# Fitting a nanobody to ClpS

This nanobody covers a loop and neighboring helices on bacterial ClpS, the ATP-dependent Clp protease adapter protein. The surface mixes acidic and hydrophobic side chains with exposed backbone.

Target sequence: MAVQGELRENTKERIKEPKRFKVIMHNDDFTPMDFVVKVLKETFHKEEQEAVRLMYAVHQKGMAVVGVYSYDIASTKVKKVTAKARSLGYPFRLEIQE

Starting nanobody: QVQLQESGGGLVQAGGSLRLSCTTSGFTSRYAIDSWFRQAPGEEREFVGAIIGYGGITDYADSVKGRFTISRDNAKNTFYLQMNSLKTEDTAVYYCARGVGRLRPRGADVWGQGTQVTVSS

Predicted complex (target, then binder):
């Protein structure tokens, strides 16, 4: 008498932590400091003092990491800020790095 | 136009203290970067330190950390370099400088004329 039963083999794909991506701001000679602080507060949700600290780091060190996000979020923020910068005539550059 | 004028330089013995002042005039951004640089004979101009915004954020070169302090008096449009525990290698012309609101690479757009600091052994 055959035993009939099917155990659904539970093939579990291991859940991997989502990759995190750094958003990096770069300095230049033309973008106003006020614009950078505004972007850090409004798009990257930094408090005033931290926004000023990050802006200074970009000035002094040439670049700073301003946030770490999933790729979709990082890409959306970079596109938004880049479009705003270009509409105002600024060459402000952001980079996404794993 | 922004203008900067240093004062307070002079001769001081090693281990001593000196306070430099930089009076600023003209237009400024609330995020302007007010800096001190120095230049010894035959050397390139060297960053000493900076004060940013309304004075909540400061930065210093490693060679002066713990010995030099930058402060600002916004009511007087003046910022200061307090130099303590002076060494003979601190001998230089000291310049105040201002970044005038652009995200410019390290450096400054406007410079003072400089004031000599000489530290004798």
């Amino acid at each position: 008498m055959a035993v009939q039963g099917e155990l659904r083999e539970n093939t579990k794909e291991r859940i991997k932590e989502p990759k995190r991506f750094k958003v990096i701001m770069h300095n230049d000679d033309f973008t106003p400091m006020d614009f950078v602080v505004k972007v850090l507060k409004e798009t990257f949700h930094k408090e005033e003092q931290e926004a000023v600290r990050l802006m200074y780091a970009v000035h002094q060190k040439g670049m700073a990491v301003v946030g770490v996000y999933s790729y979709d979020i990082a890409s959306t923020k970079v596109k938004k800020v880049t479009a705003k910068a270009r509409s105002l005539g600024y060459p402000f550059r952001l980079e996404i790095q794993e | 136009q922004v203008q900067l004028q240093e004062s307070g330089g002079g001769l001081v013995q090693a281990g001593g203290s000196l306070r430099l002042s930089c009076t600023t005039s003209g237009f400024t951004s609330r995020y302007a970067i007010d800096s001190w640089f120095r230049q010894a004979p035959g050397e390139e101009r060297e960053f000493v330190g900076a004060i940013i915004g309304y004075g909540g954020i400061t930065d210093y070169a490693d060679s002066v950390k713990g010995r030099f302090t930058i402060s600002r008096d916004n009511a007087k449009n003046t910022f200061y370099l307090q130099m303590n525990s002076l060494k003979t290698e601190d001998t230089a012309v000291y310049y105040c400088a201002r970044g005038v609101g652009r995200l410019r690479p390290r450096g400054a757009d406007v410079w003072g004329q400089g004031t000599q600091v000489t530290v004798s052994s």

All structures and binding outcomes here come from computation, not measurement. Residues are numbered sequentially along each chain, not by an antibody scheme. Each mutant adds replacements to the current lead, the best binder so far.

## 1. I52->V + R102->L

How does affinity compare after these replacements? It is predicted to be roughly unchanged, so the starting design stays. Binder position 52 keeps target Y56 but loses target V52, while position 102 trades target D29 and F30 for P32.

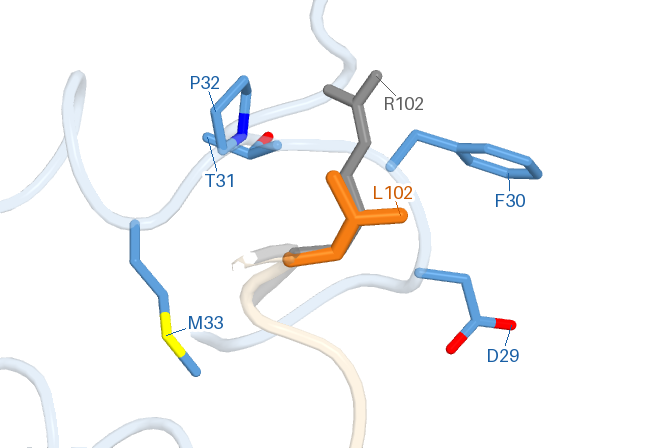
R102->L beside target D29, F30 and P32, with the old side chain gray, the new one orange and target residues blue. Only one of the repeated predictions is pictured each time, with dashes for its possible hydrogen bonds; the description keeps to bonds found in a majority of the models.

## 2. G101->T + R102->L

What does this pair do to binding? It enhances predicted binding and is kept. Binder L102 takes over from L103 in the pocket lined by target V36, M55, V58 and F92. Binder V100 inherits G101's backbone hydrogen bond to target M33, and T101 rests against target F30 and P32. CDR3 appears to slide along by one residue.

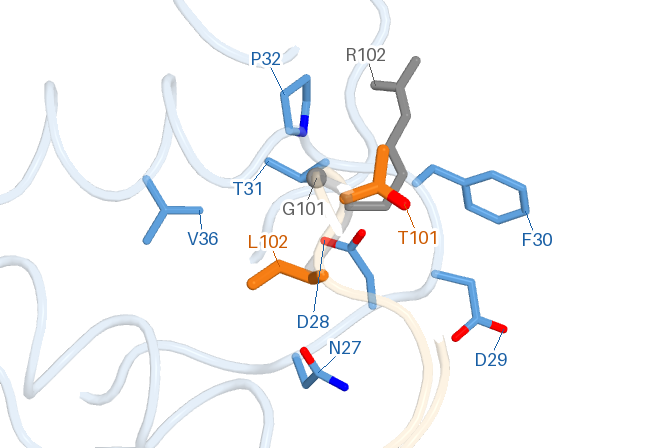
G101->T + R102->L along target N27 to P32.

## 3. A50->F + V100->L

How does the interaction change here? It is predicted to weaken, and the current lead stays. Binder L100 preserves the backbone bond and F50 meets target Y56. CDR2 seems to rearrange unfavorably: its Y54 gains contacts, but I52 and I57 both lose target V52.

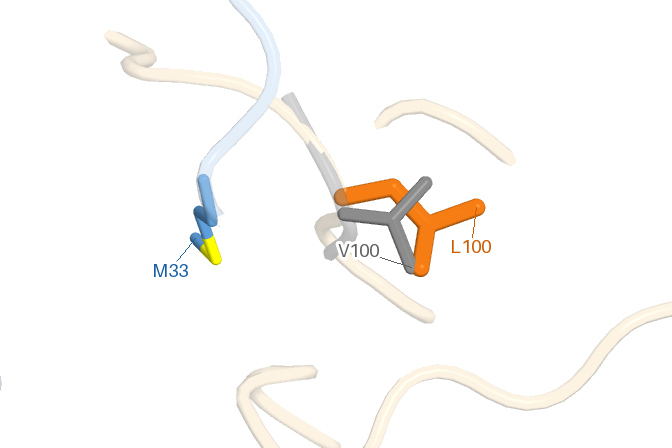
V100->L beside target M33.

## 4. Y31->K + I52->A + D59->M

How does this mutant's affinity compare with the current lead's? It is predicted to be far lower. All three original side chains touch the target helices, with hydrogen bonds to target E48, Y56 and Q60. The mutant cannot be placed reliably, so losing those contacts is only a plausible cause.

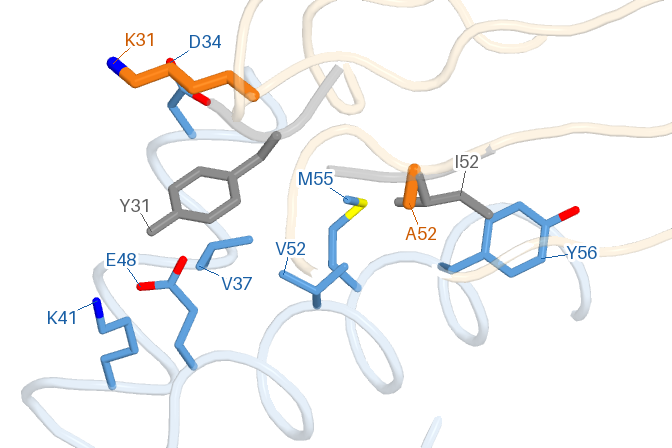
Y31->K + I52->A overlaid on the earlier pose, near target E48, V52 and Y56.

## 5. I57->R + V100->W

What effect do these replacements have? They improve modelled binding, and both carry forward. Binder R57 gives up contact with target V52 and R53, while W100 keeps the same backbone bond, so local contacts do not explain the gain. Elsewhere, binder Y31 picks up target M33, M55 and Y56, which may help.

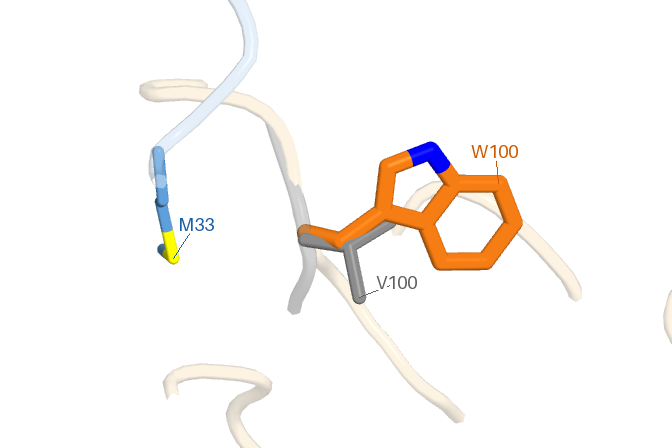
V100->W beside target M33.

## 6. S29->N + I33->M + G53->N

How does this trio alter the interaction? It greatly weakens it in the prediction. Binder position 29 loses its hydrogen bond to target D34, and position 33 exchanges target M33 for H59. Binder Y31 and Y54 also shed contacts, suggesting a looser hold on the helices.

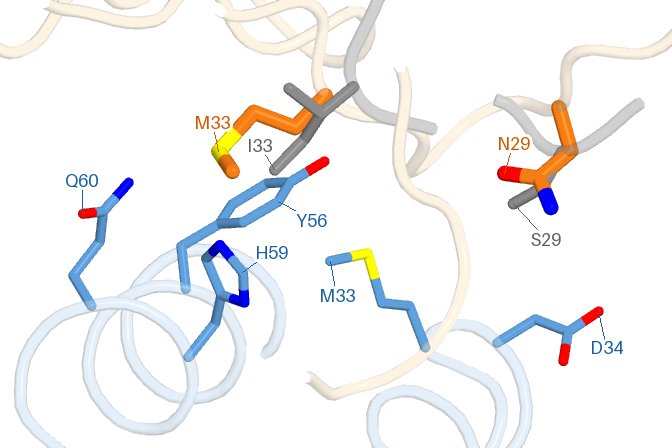
S29->N + I33->M near target M33, D34 and Y56.

## 7. Y31->E + I33->H

With only these changes, where does affinity stand? Predicted affinity is far lower, and no dependable bound structure emerges. The original residues both touch target M33. Glutamate probably sacrifices hydrophobic packing while bringing negative charge toward target D34 and E48.

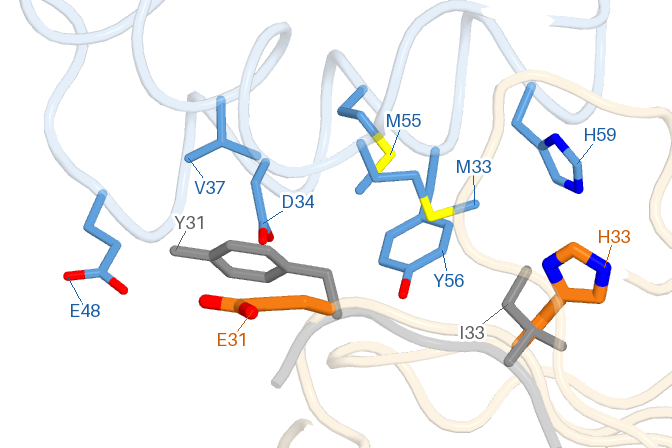
Y31->E + I33->H with target M33, D34 and E48.

## 8. T101->L + L102->F

What do these replacements do to binding? They severely impair it in the model. Binder L101 cannot make threonine's hydrogen bond to the target D29 backbone. Binder F102 reaches target M25 and adds backbone bonds, but loses target M55 and H59. The ring may fit the pocket poorly.

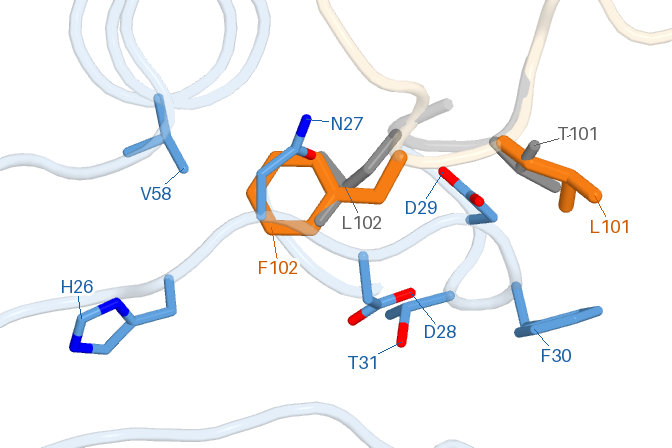
T101->L + L102->F near target D29, T31 and V58.

## 9. I52->V + L103->I

How does the interaction respond to this pair? It is predicted to strengthen, making this mutant the current lead. Binder V52 still touches target Y56, and I103 retains backbone bonds to target D28 and H59. Binder G53 gains a backbone hydrogen bond to target Y56, perhaps because the smaller valine lets CDR2 settle.

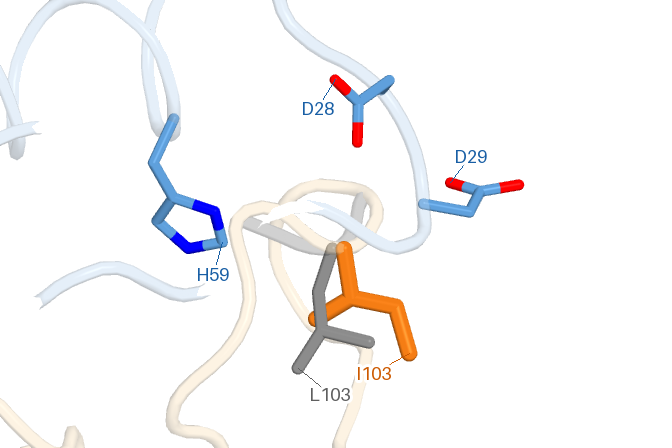
L103->I beside target D28, D29 and H59.

## 10. Y31->R + A32->S

Is this mutant's affinity higher, lower or similar? It is computed to be far lower. Binder R31 forms salt bridges with target D34 and E48, but lies near positive target K41 and loses tyrosine's contacts with target M33, V52 and M55. Charge pairing appears a poor substitute for that packing.

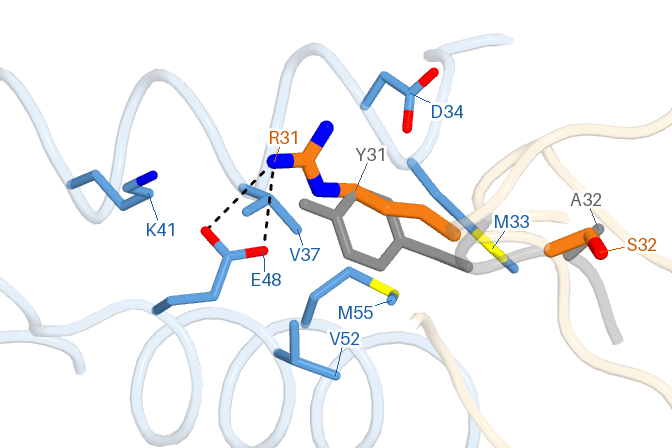
Y31->R + A32->S near target D34, K41 and E48.

## 11. L102->W + P105->A

What happens to binding here? It is predicted to suffer. Binder W102 extends to target M25 and H26, but neighboring I103 loses its backbone bond to target D28, and A105 lacks proline's contact with target Q60. The bulky ring may displace the loop.

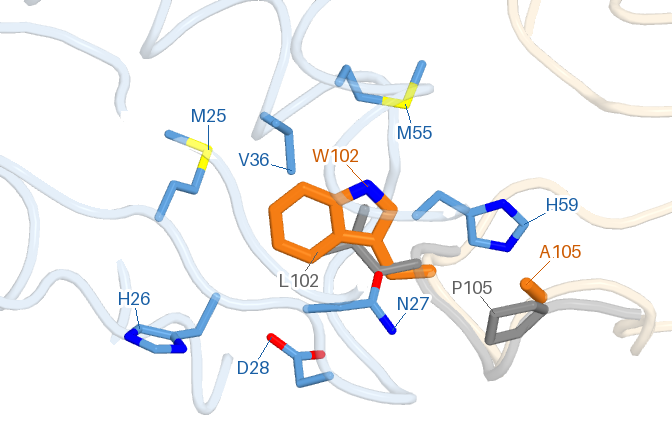
L102->W + P105->A near target M25, H26 and H59.

## 12. G99->I + I103->T + D109->N

How do these replacements change the interaction? They strengthen it in the model, and all three are kept. Binder I99 lies against target H59, while N109 only grazes target D29. Binder T103 keeps its backbone bonds and adds a hydrogen bond to target D29, whose backbone also bonds with binder T101. A small hydroxyl side chain plausibly suits this acidic loop.

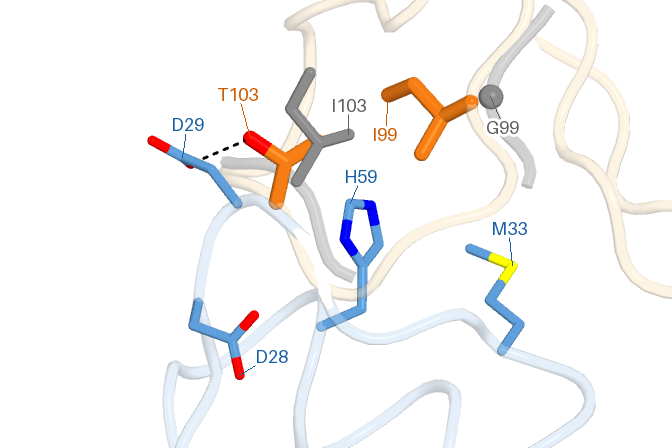
G99->I + I103->T near target D28, D29 and H59.

## 13. A32->L + T103->L + R104->L

How does affinity compare with these leucines in place? It is expected to be lower. Binder L103 still touches target D29 but loses the hydrogen bond, and the other leucines add no firm contact. Binder G53 also loses its bond to target Y56.

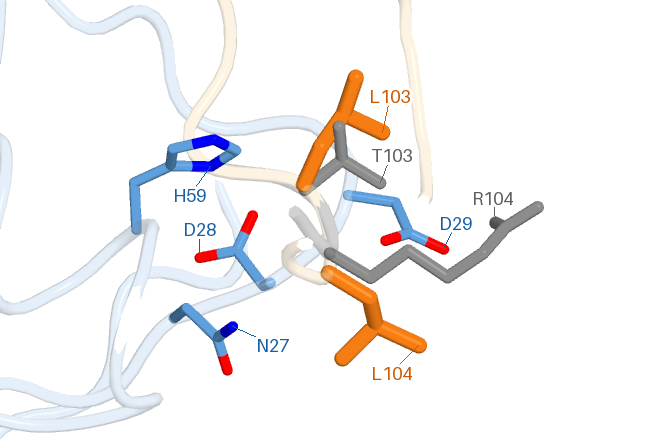
T103->L + R104->L near target N27, D29 and H59.

## 14. Y31->L + W100->V + P105->S

What does this combination do to binding? It sharply reduces predicted binding. Binder V100 preserves the backbone bond, but L31 misses target V52 and Y56, and S105 loses target Q60. The salt bridge from binder R30 to target E48 also disappears.

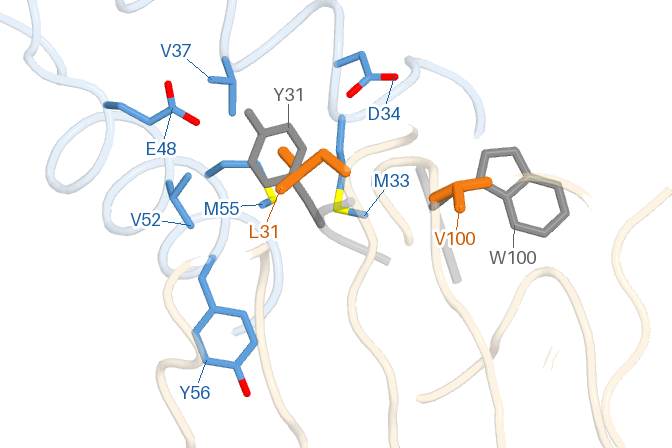
Y31->L + W100->V near target M33, V52 and Y56.

## 15. Y54->P + T103->P

How do these prolines affect the interaction? They are predicted to weaken it greatly. Binder P54 abandons tyrosine's contacts with target Q49, V52 and Y56. Binder P103 loses hydrogen bonds to target D28, D29 and H59, consistent with proline's rigid ring and its lack of a backbone NH or hydroxyl.

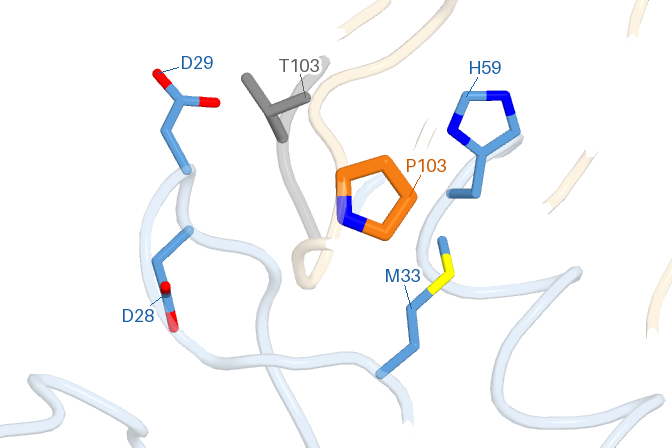
T103->P beside target D28, D29 and H59.

## 16. S29->N + Y31->I

Where does this mutant's affinity stand against the current lead's? It is predicted to be lower. Binder N29 loses serine's hydrogen bond to target D34. Binder I31 keeps target M33, D34 and V37, but seems too short to reach target V52 and M55.

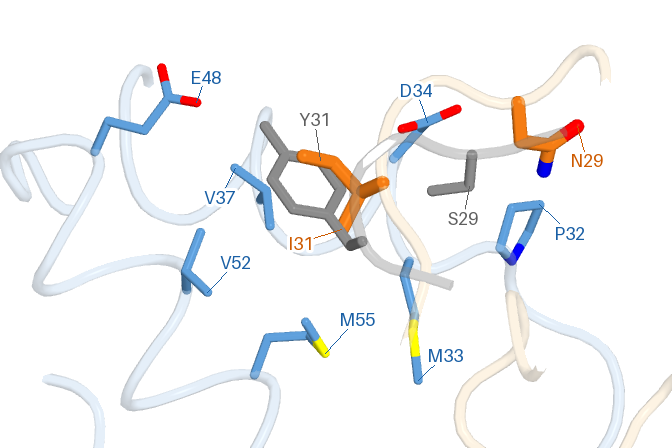
S29->N + Y31->I near target D34, V52 and M55.

## 17. Y54->I + L102->Y

What is this pair's effect on binding? It strongly impairs modelled binding. Binder I54 loses target E48 and Q49. Binder Y102 hydrogen-bonds to the target H26 backbone but loses target M55, so either position could contribute.

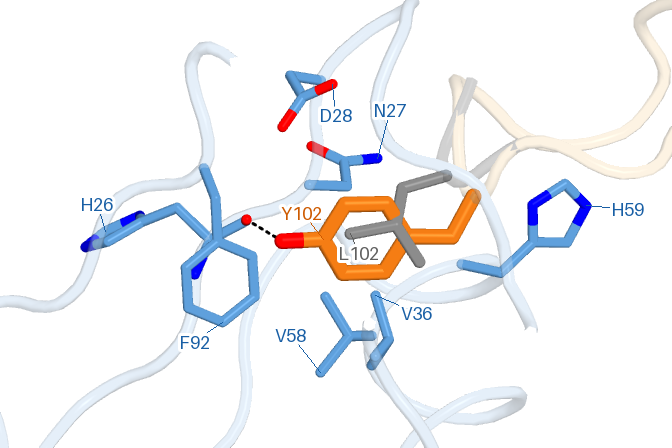
L102->Y among target H26, V36, V58 and F92.

## The best design

Mutant 12 is the overall best and is predicted to bind far better than the start. It carries I52->V + I57->R + G99->I + V100->W + G101->T + R102->L + L103->T + D109->N.

Final nanobody: QVQLQESGGGLVQAGGSLRLSCTTSGFTSRYAIDSWFRQAPGEEREFVGAIVGYGGRTDYADSVKGRFTISRDNAKNTFYLQMNSLKTEDTAVYYCARIWTLTRPRGANVWGQGTQVTVSS

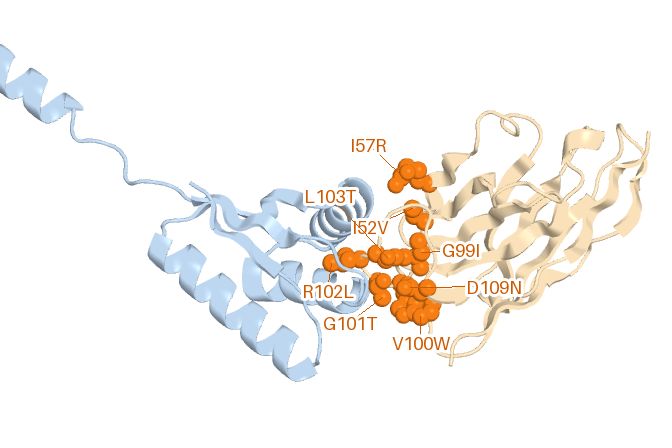
The final complex, with ClpS pale blue, the nanobody pale orange and side chains that differ from the start as orange spheres.

## What ClpS wants from a binder

Because the replacements come in groups, preferences at single positions are inferences. The predictions favor a CDR3 whose backbone bonds to target D28, T31 and M33, with leucine at binder position 102 filling the hydrophobic pocket. Flanking threonines at 101 and 103 hydrogen-bond to target D29, while binder I99 and P105 cover target H59 and Q60.

On the helices, the predictions favor broad tyrosine rings at binder positions 31 and 54, supported by hydrophobic I33 and V52. Binder S29 and R30 supply polar partners for target D34 and E48. The changes to avoid, each seen only in mutants predicted to bind more weakly, are charged or aliphatic residues at binder position 31, aromatic rings at 102, and prolines at 54 and 103.